Mutations in a nanobody designed against TsgA13

The target is the putative ABC transporter glucose-binding protein TsgA13 from Haloferax volcanii.

Target sequence: TGGDTGDTDDTEASETTASEGTTSGTTTGDVETTDGGGPSEGETVNAAWVYISEIGDLGWSWAHDQARQAVDEQYDWLETEYTEAVAPSDSERVFEQYAQGDVDVIFGTTFGYQDPMYAVAEDYPDTVFEHATGYRTRENMGRYMGRIYEPRYLAGQATGMVTENNTIGYVAAFPIPEVVRSINAMALGARSVNPEATFKVRWVNAWFDPPTAREAANALIDEGCDVIAQEQDSPAAVRAASDAGVWTSGYNAPMGQFGGENYLISPIWDWTEFYGPTLESLHEGSWEADAFWGGMETGVPMLDEWGPNVSQEVKDQVAATEEQILNDELDVWAGSAFEGESDEFLFQEMSSFVEGVEGEVPS

Starting nanobody (numbered sequentially, not by an antibody scheme): EVQLVESGGGLVQPGGSLRLSCAASGFTFRSYRMYWVRQAPGKGLEWVSEISTGGSLTKYPDSVKGRFTISRDNAKNTLYLQMNSLRPEDTAVYYCARDSTYYQWGSGTFDYRGQGTLVTVSS

Predicted starting complex, target first:
């Protein structure tokens, strides 16, 4: 089999023809054939990343920057740069600055960059844009995200197997479909092996707020939760659980060092599996805007290493389920209120909890 | 216990092709970068290929680039090496090896390898 495996779907030809004819004259205008912008085949690719937070957060921005560093090292033809701690309100300016320079592709790594990037992409059709977590595209603007709910389901099974109180705490960010989807998947996973498991959710209303995340974790422990999971851009909830001697599952980055003896496992990201092929396609001149939505089969959403005290029984159960996911033999949502829902619904519209999660999603 | 079992070696004429397989067990295969390394008679280990956890990033030395293709099937816990346009200097015992680090990219070192499979390229 050929090694020519680009993550490229057939796309409609993008051709714009301007008519300059007046009367009966036929004018054949030169139409720039665009394949979504980017450099000519075989040339150096200049790539820029824009991050919502500092790359040392050990969370979302950290995971993207680890992948930037990996691709920078991988490809001799690639030059990378980044700007960190860019608030959405400042992002249009940063995107414009890169697009005005010699940058060929700009990666915007947070939801709040959606409208600013969409606007800038219209003004700079020769620059390629890729937006993590977004839902809008242009001929020169793709989007990408991973189905983290798959490893969330697997980590959920681990939580369901180790809980003695049947009460699992989840330190959450915002009540948006992305987070609701993760909570639901984790609950479905836990309940697939322990029907008595219930989840209590506390909302930090921030992606990064270590003091509040720690307080939420401790409150959940005080309420009887003997396992703490989290969706934050820091290890604070994992540290709180560890300090209290409570099982814990992190997010974004490997967190074994923070969970110590009580560490389970974490859903994490390996963005190299997206960035590598994307940058290769730019280098080869074959890039096209796409809506990447990759599961564990792509390697983008994955699990980190098991904690030191996790039993073989838990590891075996999770491994068996993971094999089913990798073989397309398990629908995470099967048997739930969300069975049969489209990827668009899962991505943009999930706003209620599955059975076993206490309370309602705040409005 | 970590196990790596290579297969697919054999005798082949110059210009021929072989496909090597490596069956992995005893660890979470999908979470490790993997390598093929080889040892020709009288020589040390030579790195032949590297593949990322999801399979999207691969590396090859100039000696095999364009002729060899590494791949993996994480659902089957199997690593592959497709070898085309084989030359006598490709004669070696080929080993599947696991990166010594867990997670994103490799350390350049490995902690386990299999027993190897012999590839002989001869007229």
């Amino acid at each position: 089999t050929g090694g020519d495996t680009g993550d490229t779907d057939d796309t409609e030809a993008s051709e714009t023809t301007a008519s300059e004819g007046t009367t009966s004259g036929t004018t054949t205008g030169d139409v720039e054939t665009t394949d979504g912008g980017g450099p000519s085949e075989g040339e150096t690719v200049n790539a820029a990343w824009v991050y919502i937070s500092e790359i040392g957060d050990l969370g979302w921005s950290w995971a993207h920057d680890q992948a930037r560093q990996a691709v920078d090292e991988q490809y001799d033809w690639l030059e990378t740069e980044y700007t960190e701690a860019v608030a959405p309100s400042d992002s249009e300016r940063v995107f414009e600055q890169y697009a005005q320079g010699d940058v060929d592709v700009i990666f915007g790594t947070t939801f709040g960059y959606q409208d600013p990037m969409y606007a800038v992409a219209e003004d700079y059709p020769d620059t390629v844009f890729e937006h993590a977590t977004g839902y809008r595209t242009r001929e020169n603007m793709g989007r990408y995200m991973g189905r983290i709910y798959e490893p969330r389901y697997l980590a959920g099974q681990a939580t369901g197997m180790v809980t003695e109180n049947n009460t699992i705490g989840y330190v959450a960010a915002f009540p948006i479909p992305e987070v609701v989807r993760s909570i639901n998947a984790m609950a479905l996973g836990a309940r697939s092996v322990n029907p008595e498991a219930t989840f209590k959710v506390r909302w930090v209303n921030a992606w990064f707020d270590p003091p509040t995340a720690r307080e939420a974790a401790n409150a959940l422990i005080d309420e009887g939760c003997d396992v703490i999971a989290q969706e934050q851009d820091s290890p604070a909830a994992v540290r709180a659980a560890s300090d209290a001697g409570v099982w814990t599952s992190g997010y974004n980055a490997p967190m074994g060092q923070f969970g110590g003896e009580n560490y389970l496992i974490s859903p994490i990201w390996d963005w190299t599996e997206f960035y590598g092929p994307t940058l290769e396609s730019l280098h080869e001149g074959s890039w096209e805007a796409d809506a990447f939505w990759g599961g564990m089969e792509t390697g983008v959403p994955m699990l980190d290493e098991w904690g030191p005290n996790v039993s073989q029984e838990v590891k075996d159960q999770v491994a068996a389920t993971e094999e089913q996911i990798l073989n397309d033999e398990l629908d995470v949502w099967a048997g739930s209120a969300f069975e049969g829902e489209s990827d668009e619904f899962l991505f943009q519209e999930m706003s209620s909890f599955v059975e076993g999660v206490e309370g309602e999603v705040p409005s | 216990e970590v196990q790596l079992v290579e297969s697919g070696g054999g005798l082949v004429q110059p210009g021929g092709s072989l496909r090597l397989s490596c069956a992995a067990s005893g660890f979470t295969f999908r979470s490790y970068r993997m390598y093929w390394v080889r040892q020709a008679p009288g020589k040390g280990l030579e790195w032949v290929s590297e593949i990322s956890t999801g399979g999207s990033l691969t590396k090859y030395p100039d000696s095999v680039k364009g002729r060899f293709t590494i791949s993996r099937d994480n659902a089957k816990n199997t690593l592959y090496l497709q070898m085309n346009s084989l030359r006598p200097e490709d004669t070696a015992v080929y080993y599947c090896a696991r990166d010594s680090t867990y997670y994103q990219w490799g350390s350049g070192t490995f902690d386990y390898r299999g027993q190897g499979t012999l590839v002989t390229v001869s007229s």

All structures and binding effects are computed rather than measured.

(1) For the P61A/K65E/D99G variant, the predicted strength of binding grows greatly. The starting nanobody cannot be placed reliably on the target, whereas this candidate can. Neither its framework residues Ala61 and Glu65 nor Gly99 in CDR3 touches the target consistently, so direct contacts do not explain the gain. The candidate becomes the running best.

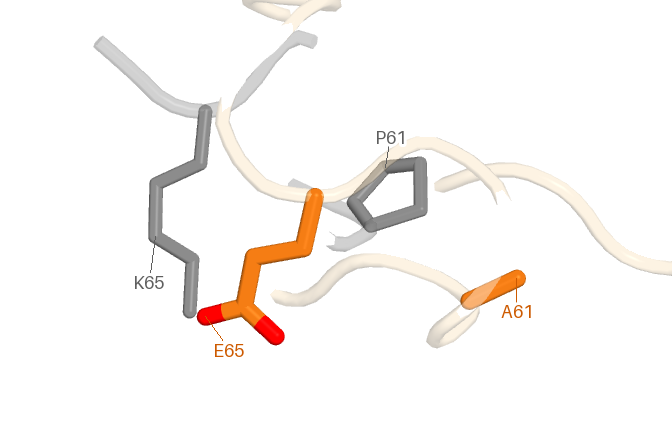
P61A and K65E, with no target residue near enough to draw; close-ups show old side chains in gray, new ones in orange and target residues in blue. These views use one predicted model apiece and draw its polar contacts as dashes; the text follows the consensus of the predictions, so the two can differ.

(2) Swapping in S107E is expected to leave the nanobody a weaker binder, and the mutation is dropped. Ser107 in CDR3 has no lasting contact with the target, yet with glutamate there the binding mode becomes uncertain. The added charge may disturb the loop or be repelled by acidic target residues.

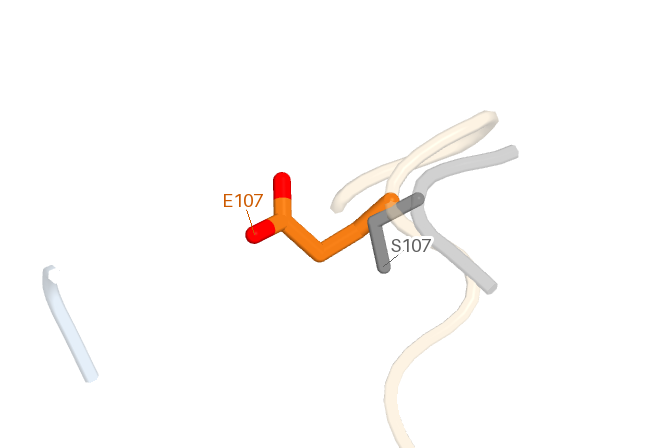
S107E, with the earlier binder overlaid on the new pose and no target residue in range.

(3) In the A61P variant, the modelled bond with the target is about as strong as in the running best. Neither residue at this framework position engages the target, although binder Tyr103 now rests against target Gln66. Since restoring proline costs little, the first gain probably comes from K65E, D99G or both. Ala61 stays.

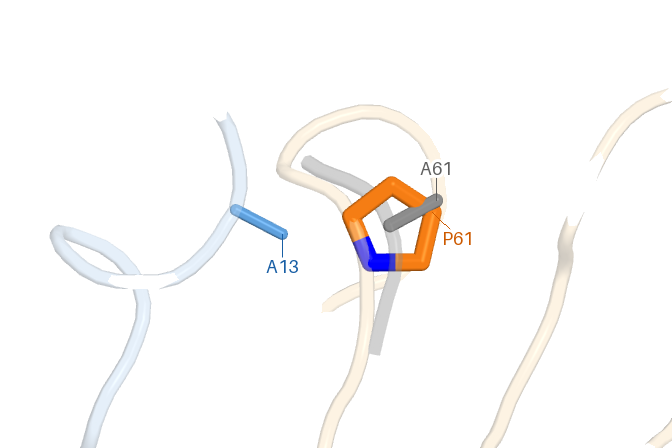
A61P and target Ala13, with the earlier binder overlaid on the new pose.

(4) By prediction, G99S/T109D appears to be neutral. Neither CDR3 position contacts the target consistently, before or after. Elsewhere, binder Arg30 gains packing against target Met296 and Met302, and binder Tyr103 against target Gln66, while binder Leu57 leaves target Thr272. Glycine itself seems dispensable at position 99, and the running best is unchanged.

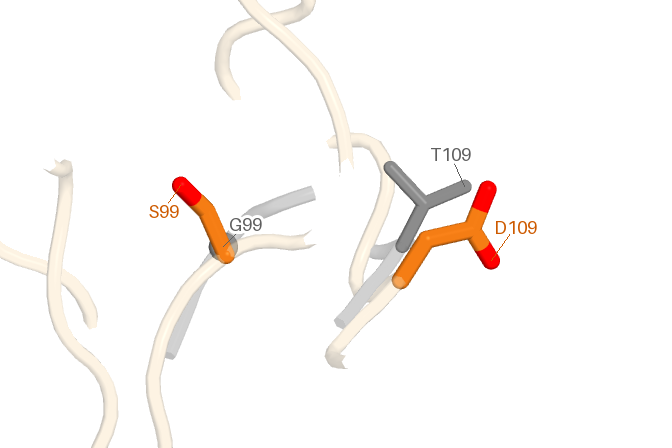
G99S and T109D, with no target residue near enough to draw.

(5) For the S31D/R98K/Y102W variant, the computed strength of binding shrinks sharply. In the running best, Ser31 in CDR1 hydrogen-bonds to the backbone of target Leu303, and Arg98 has no regular partner. Binder Tyr102 lies against target Pro254, Ile268, Asp270 and Met302 and hydrogen-bonds to the Trp269 backbone. The candidate has no dependable placement and is discarded. One possible cause is that Asp31 brings negative charge near target Asp304 and Glu305, but this comparison cannot separate the mutations.

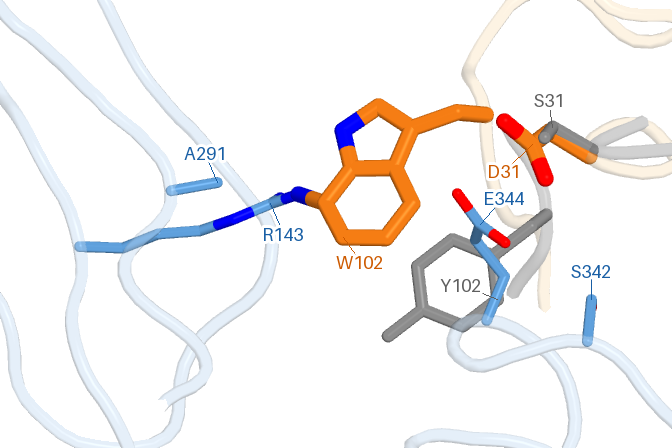
Y102W and S31D, with the earlier binder overlaid on the new pose, and target Arg143, Ala291, Ser342 and Glu344.

(6) Swapping in T28I/S31T/R98K/Y102W is predicted to make the nanobody a much stronger binder, and all four mutations are carried forward. Binder Thr28 only grazes target Trp306 and Glu322, whereas Ile28 packs against Glu305 and Trp306 and hydrogen-bonds to Glu305 through its own backbone. Binder Thr31 keeps the bond to target Leu303, and Lys98 remains unengaged. In CDR3, Trp102 lacks the tyrosine's bond to target Trp269, but its broader ring adds target Trp62 to the same packing partners. The pose shifts, bringing binder Thr53 against target Met302 and binder Tyr103 against target Gln66. Better burial of nonpolar surface is a plausible explanation, though no single mutation can be credited.

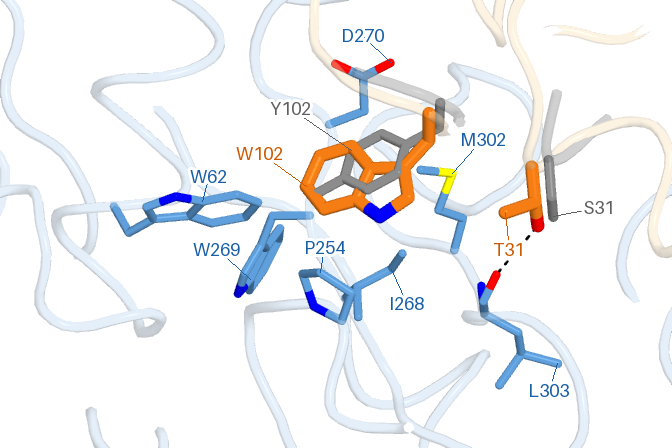
Y102W and S31T with target Trp62, Pro254, Ile268, Trp269, Asp270, Met302 and Leu303.

(7) In the T58E variant, predicted binding is about as strong as in the running best. This CDR2 residue hydrogen-bonds to target Gln74 through its backbone, which probably explains why the side chain can change. Binder Thr53 and Gly55 lose their backbone bonds to target Glu273, and Thr53 leaves target Met302, without evident cost. Thr58 is retained.

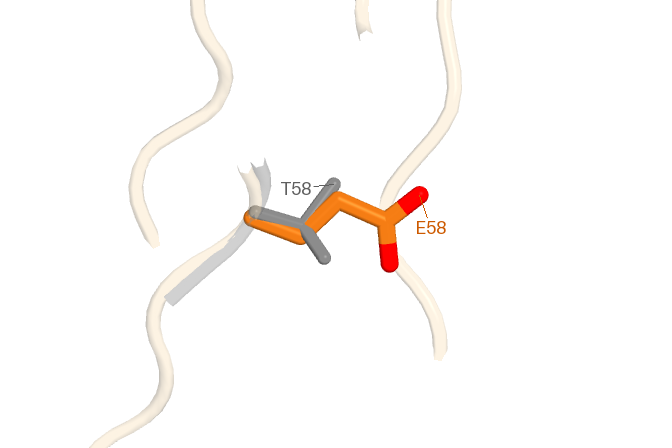
T58E, with no target residue in drawing range.

(8) In the calculations, F27Y appears to be neutral. Either ring at this CDR1 position only brushes target Glu305. Binder Tyr32 loses its hydrogen bond to that glutamate and binder Thr53 its contact with target Met302, while binder Glu65 picks up target Gly36 and the Gly37 backbone. The mutation is not kept.

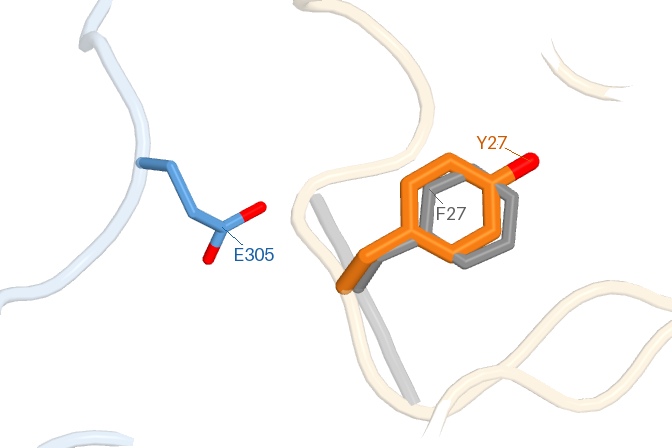
F27Y beside target Glu305.

(9) For the I28T/T31S variant, the predicted strength of binding falls steeply, so Ile28 and Thr31 stay. Ser31 still bonds to target Leu303, but Thr28 loses hold of target Glu305 and only skims Trp306. The pose shifts, separating binder Thr53 from target Met302 and breaking the bond from binder Gly55 to target Glu273. The CDR1 pair therefore seems central to the gain in candidate 6. This variant also keeps a defined pose and differs from candidate 5 only at position 31, which implicates Asp31 in that earlier loss.

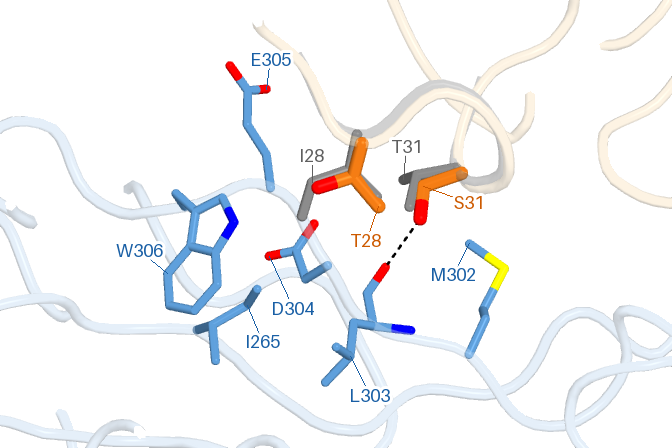
I28T and T31S with target Ile265 and Met302 through Trp306.

(10) Swapping in S100K/T109D is expected to leave the nanobody a slightly stronger binder, and it becomes the running best. Neither CDR3 position has a persistent target partner in either form, and the only contact change is that binder Thr53 leaves target Met302. The contacts do not account for this small gain.

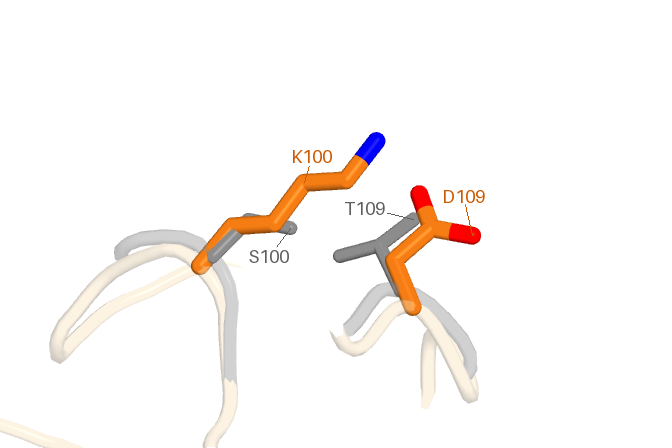
S100K and T109D, with no target residue close enough to show.

(11) In the T31S/T101V/Y112S variant, the modelled bond with the target is far weaker than in the running best, and the candidate is set aside. Binder positions 101 and 112 form no stable target contacts before or after. Ser31 preserves the bond to target Leu303, but binder Ile28 loses its backbone bond to target Glu305. Both candidates that restore Ser31 fare badly, suggesting that the threonine methyl group helps seat CDR1. Neither isolates that mutation, however, and the CDR3 changes could act indirectly.

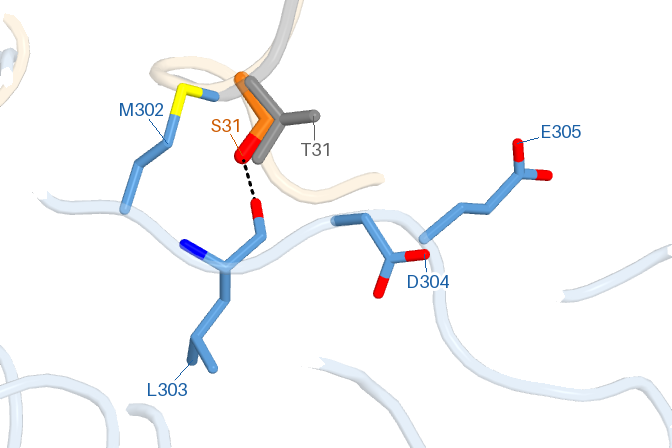
T31S with target Met302, Leu303, Asp304 and Glu305.

(12) By prediction, R30M/S56Q appears to boost binding slightly, and both mutations are carried forward. Binder Arg30 forms a salt bridge with target Glu322 and leans on Leu326. Met30 gives up the bridge but lies against target Met296, Met302 and Leu326, a nonpolar patch that plausibly suits its flexible, uncharged side chain. In CDR2, Gln56 loses the serine's side-chain hydrogen bonds to target Thr272 and Glu273, while keeping the backbone bond to Glu273 and the packing against Glu273 and Pro277. Binder Thr53 regains target Met302, and binder Leu57 leaves target Tyr75. The added packing may outweigh the lost polar bonds, but each mutation's share is unknown.

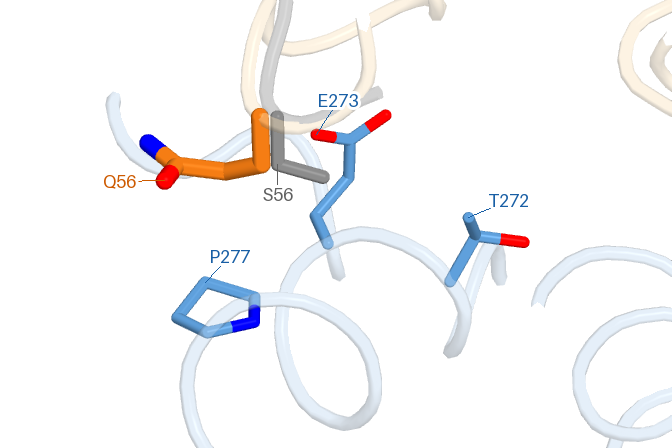
S56Q with target Thr272, Glu273 and Pro277.

(13) For the K59H variant, the computed strength of binding shrinks. Lys59 in CDR2 forms a salt bridge with Glu73 on a target helix, whereas histidine, shorter and mostly uncharged, makes only glancing contact with Glu73 and Gln74. Binder Ile28 also loses its contacts with target Glu305, although binder Met30 gains one with target Glu322. The lost charge pair is the likeliest cause, and Lys59 is retained.

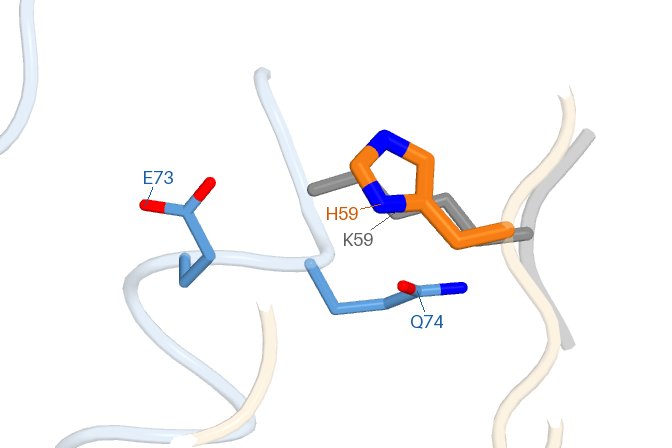
K59H with target Glu73 and Gln74.

(14) Swapping in T53Y is predicted to leave the nanobody a far weaker binder, and the mutation is rejected. Thr53 in CDR2 hydrogen-bonds to target Asp270 and Glu273 and sits against Met302. With tyrosine, no reliable binding mode emerges. The bulky ring probably cannot fit where the compact threonine reaches both acidic residues.

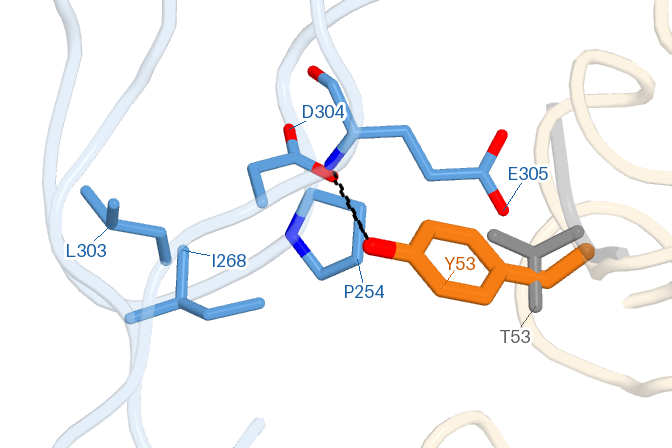
T53Y, with the earlier binder overlaid on the new pose, and target Pro254, Ile268, Leu303, Asp304 and Glu305.

The best design overall is candidate 12, which carries T28I/R30M/S31T/S56Q/P61A/K65E/R98K/D99G/S100K/Y102W/T109D. It is predicted to bind far better than the starting nanobody, through a confidently modelled interface.

Final sequence: EVQLVESGGGLVQPGGSLRLSCAASGFIFMTYRMYWVRQAPGKGLEWVSEISTGGQLTKYADSVEGRFTISRDNAKNTLYLQMNSLRPEDTAVYYCAKGKTWYQWGSGDFDYRGQGTLVTVSS

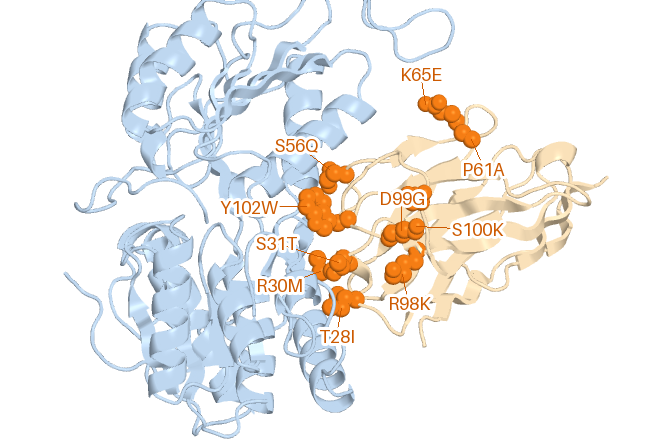
The final complex, with the target in pale blue, the binder in pale orange and side chains that differ from the start as orange spheres.

Against this target, the predictions favor a binder that engages all three CDRs. In CDR1, they favor nonpolar Ile28 against target Glu305 and Trp306, together with small, neutral Thr31 bonded to the target's Leu303 backbone. Binder Tyr32 adds a hydrogen bond to target Glu305, and Met30 covers the target's methionine and leucine patch. In CDR2, residues 52 to 56 surround target Glu273 with hydrogen bonds, many from the backbone. Here the preference is for a compact hydroxyl-bearing residue at 53 and a long, positive side chain at 59 to reach target Glu73. CDR3 supplies aromatic rings: Trp102 and Tyr103 meet target Trp62 and Gln66, while Trp105 lies along target Ala70, Glu73 and Gln74.

The predictions disfavor acidic residues at binder positions 31 and 107, a bulky ring at 53, histidine at 59, and a joint return to Thr28 and Ser31. Positions without direct contacts also deserve attention, since a defined binding mode first appears after mutations confined to such sites.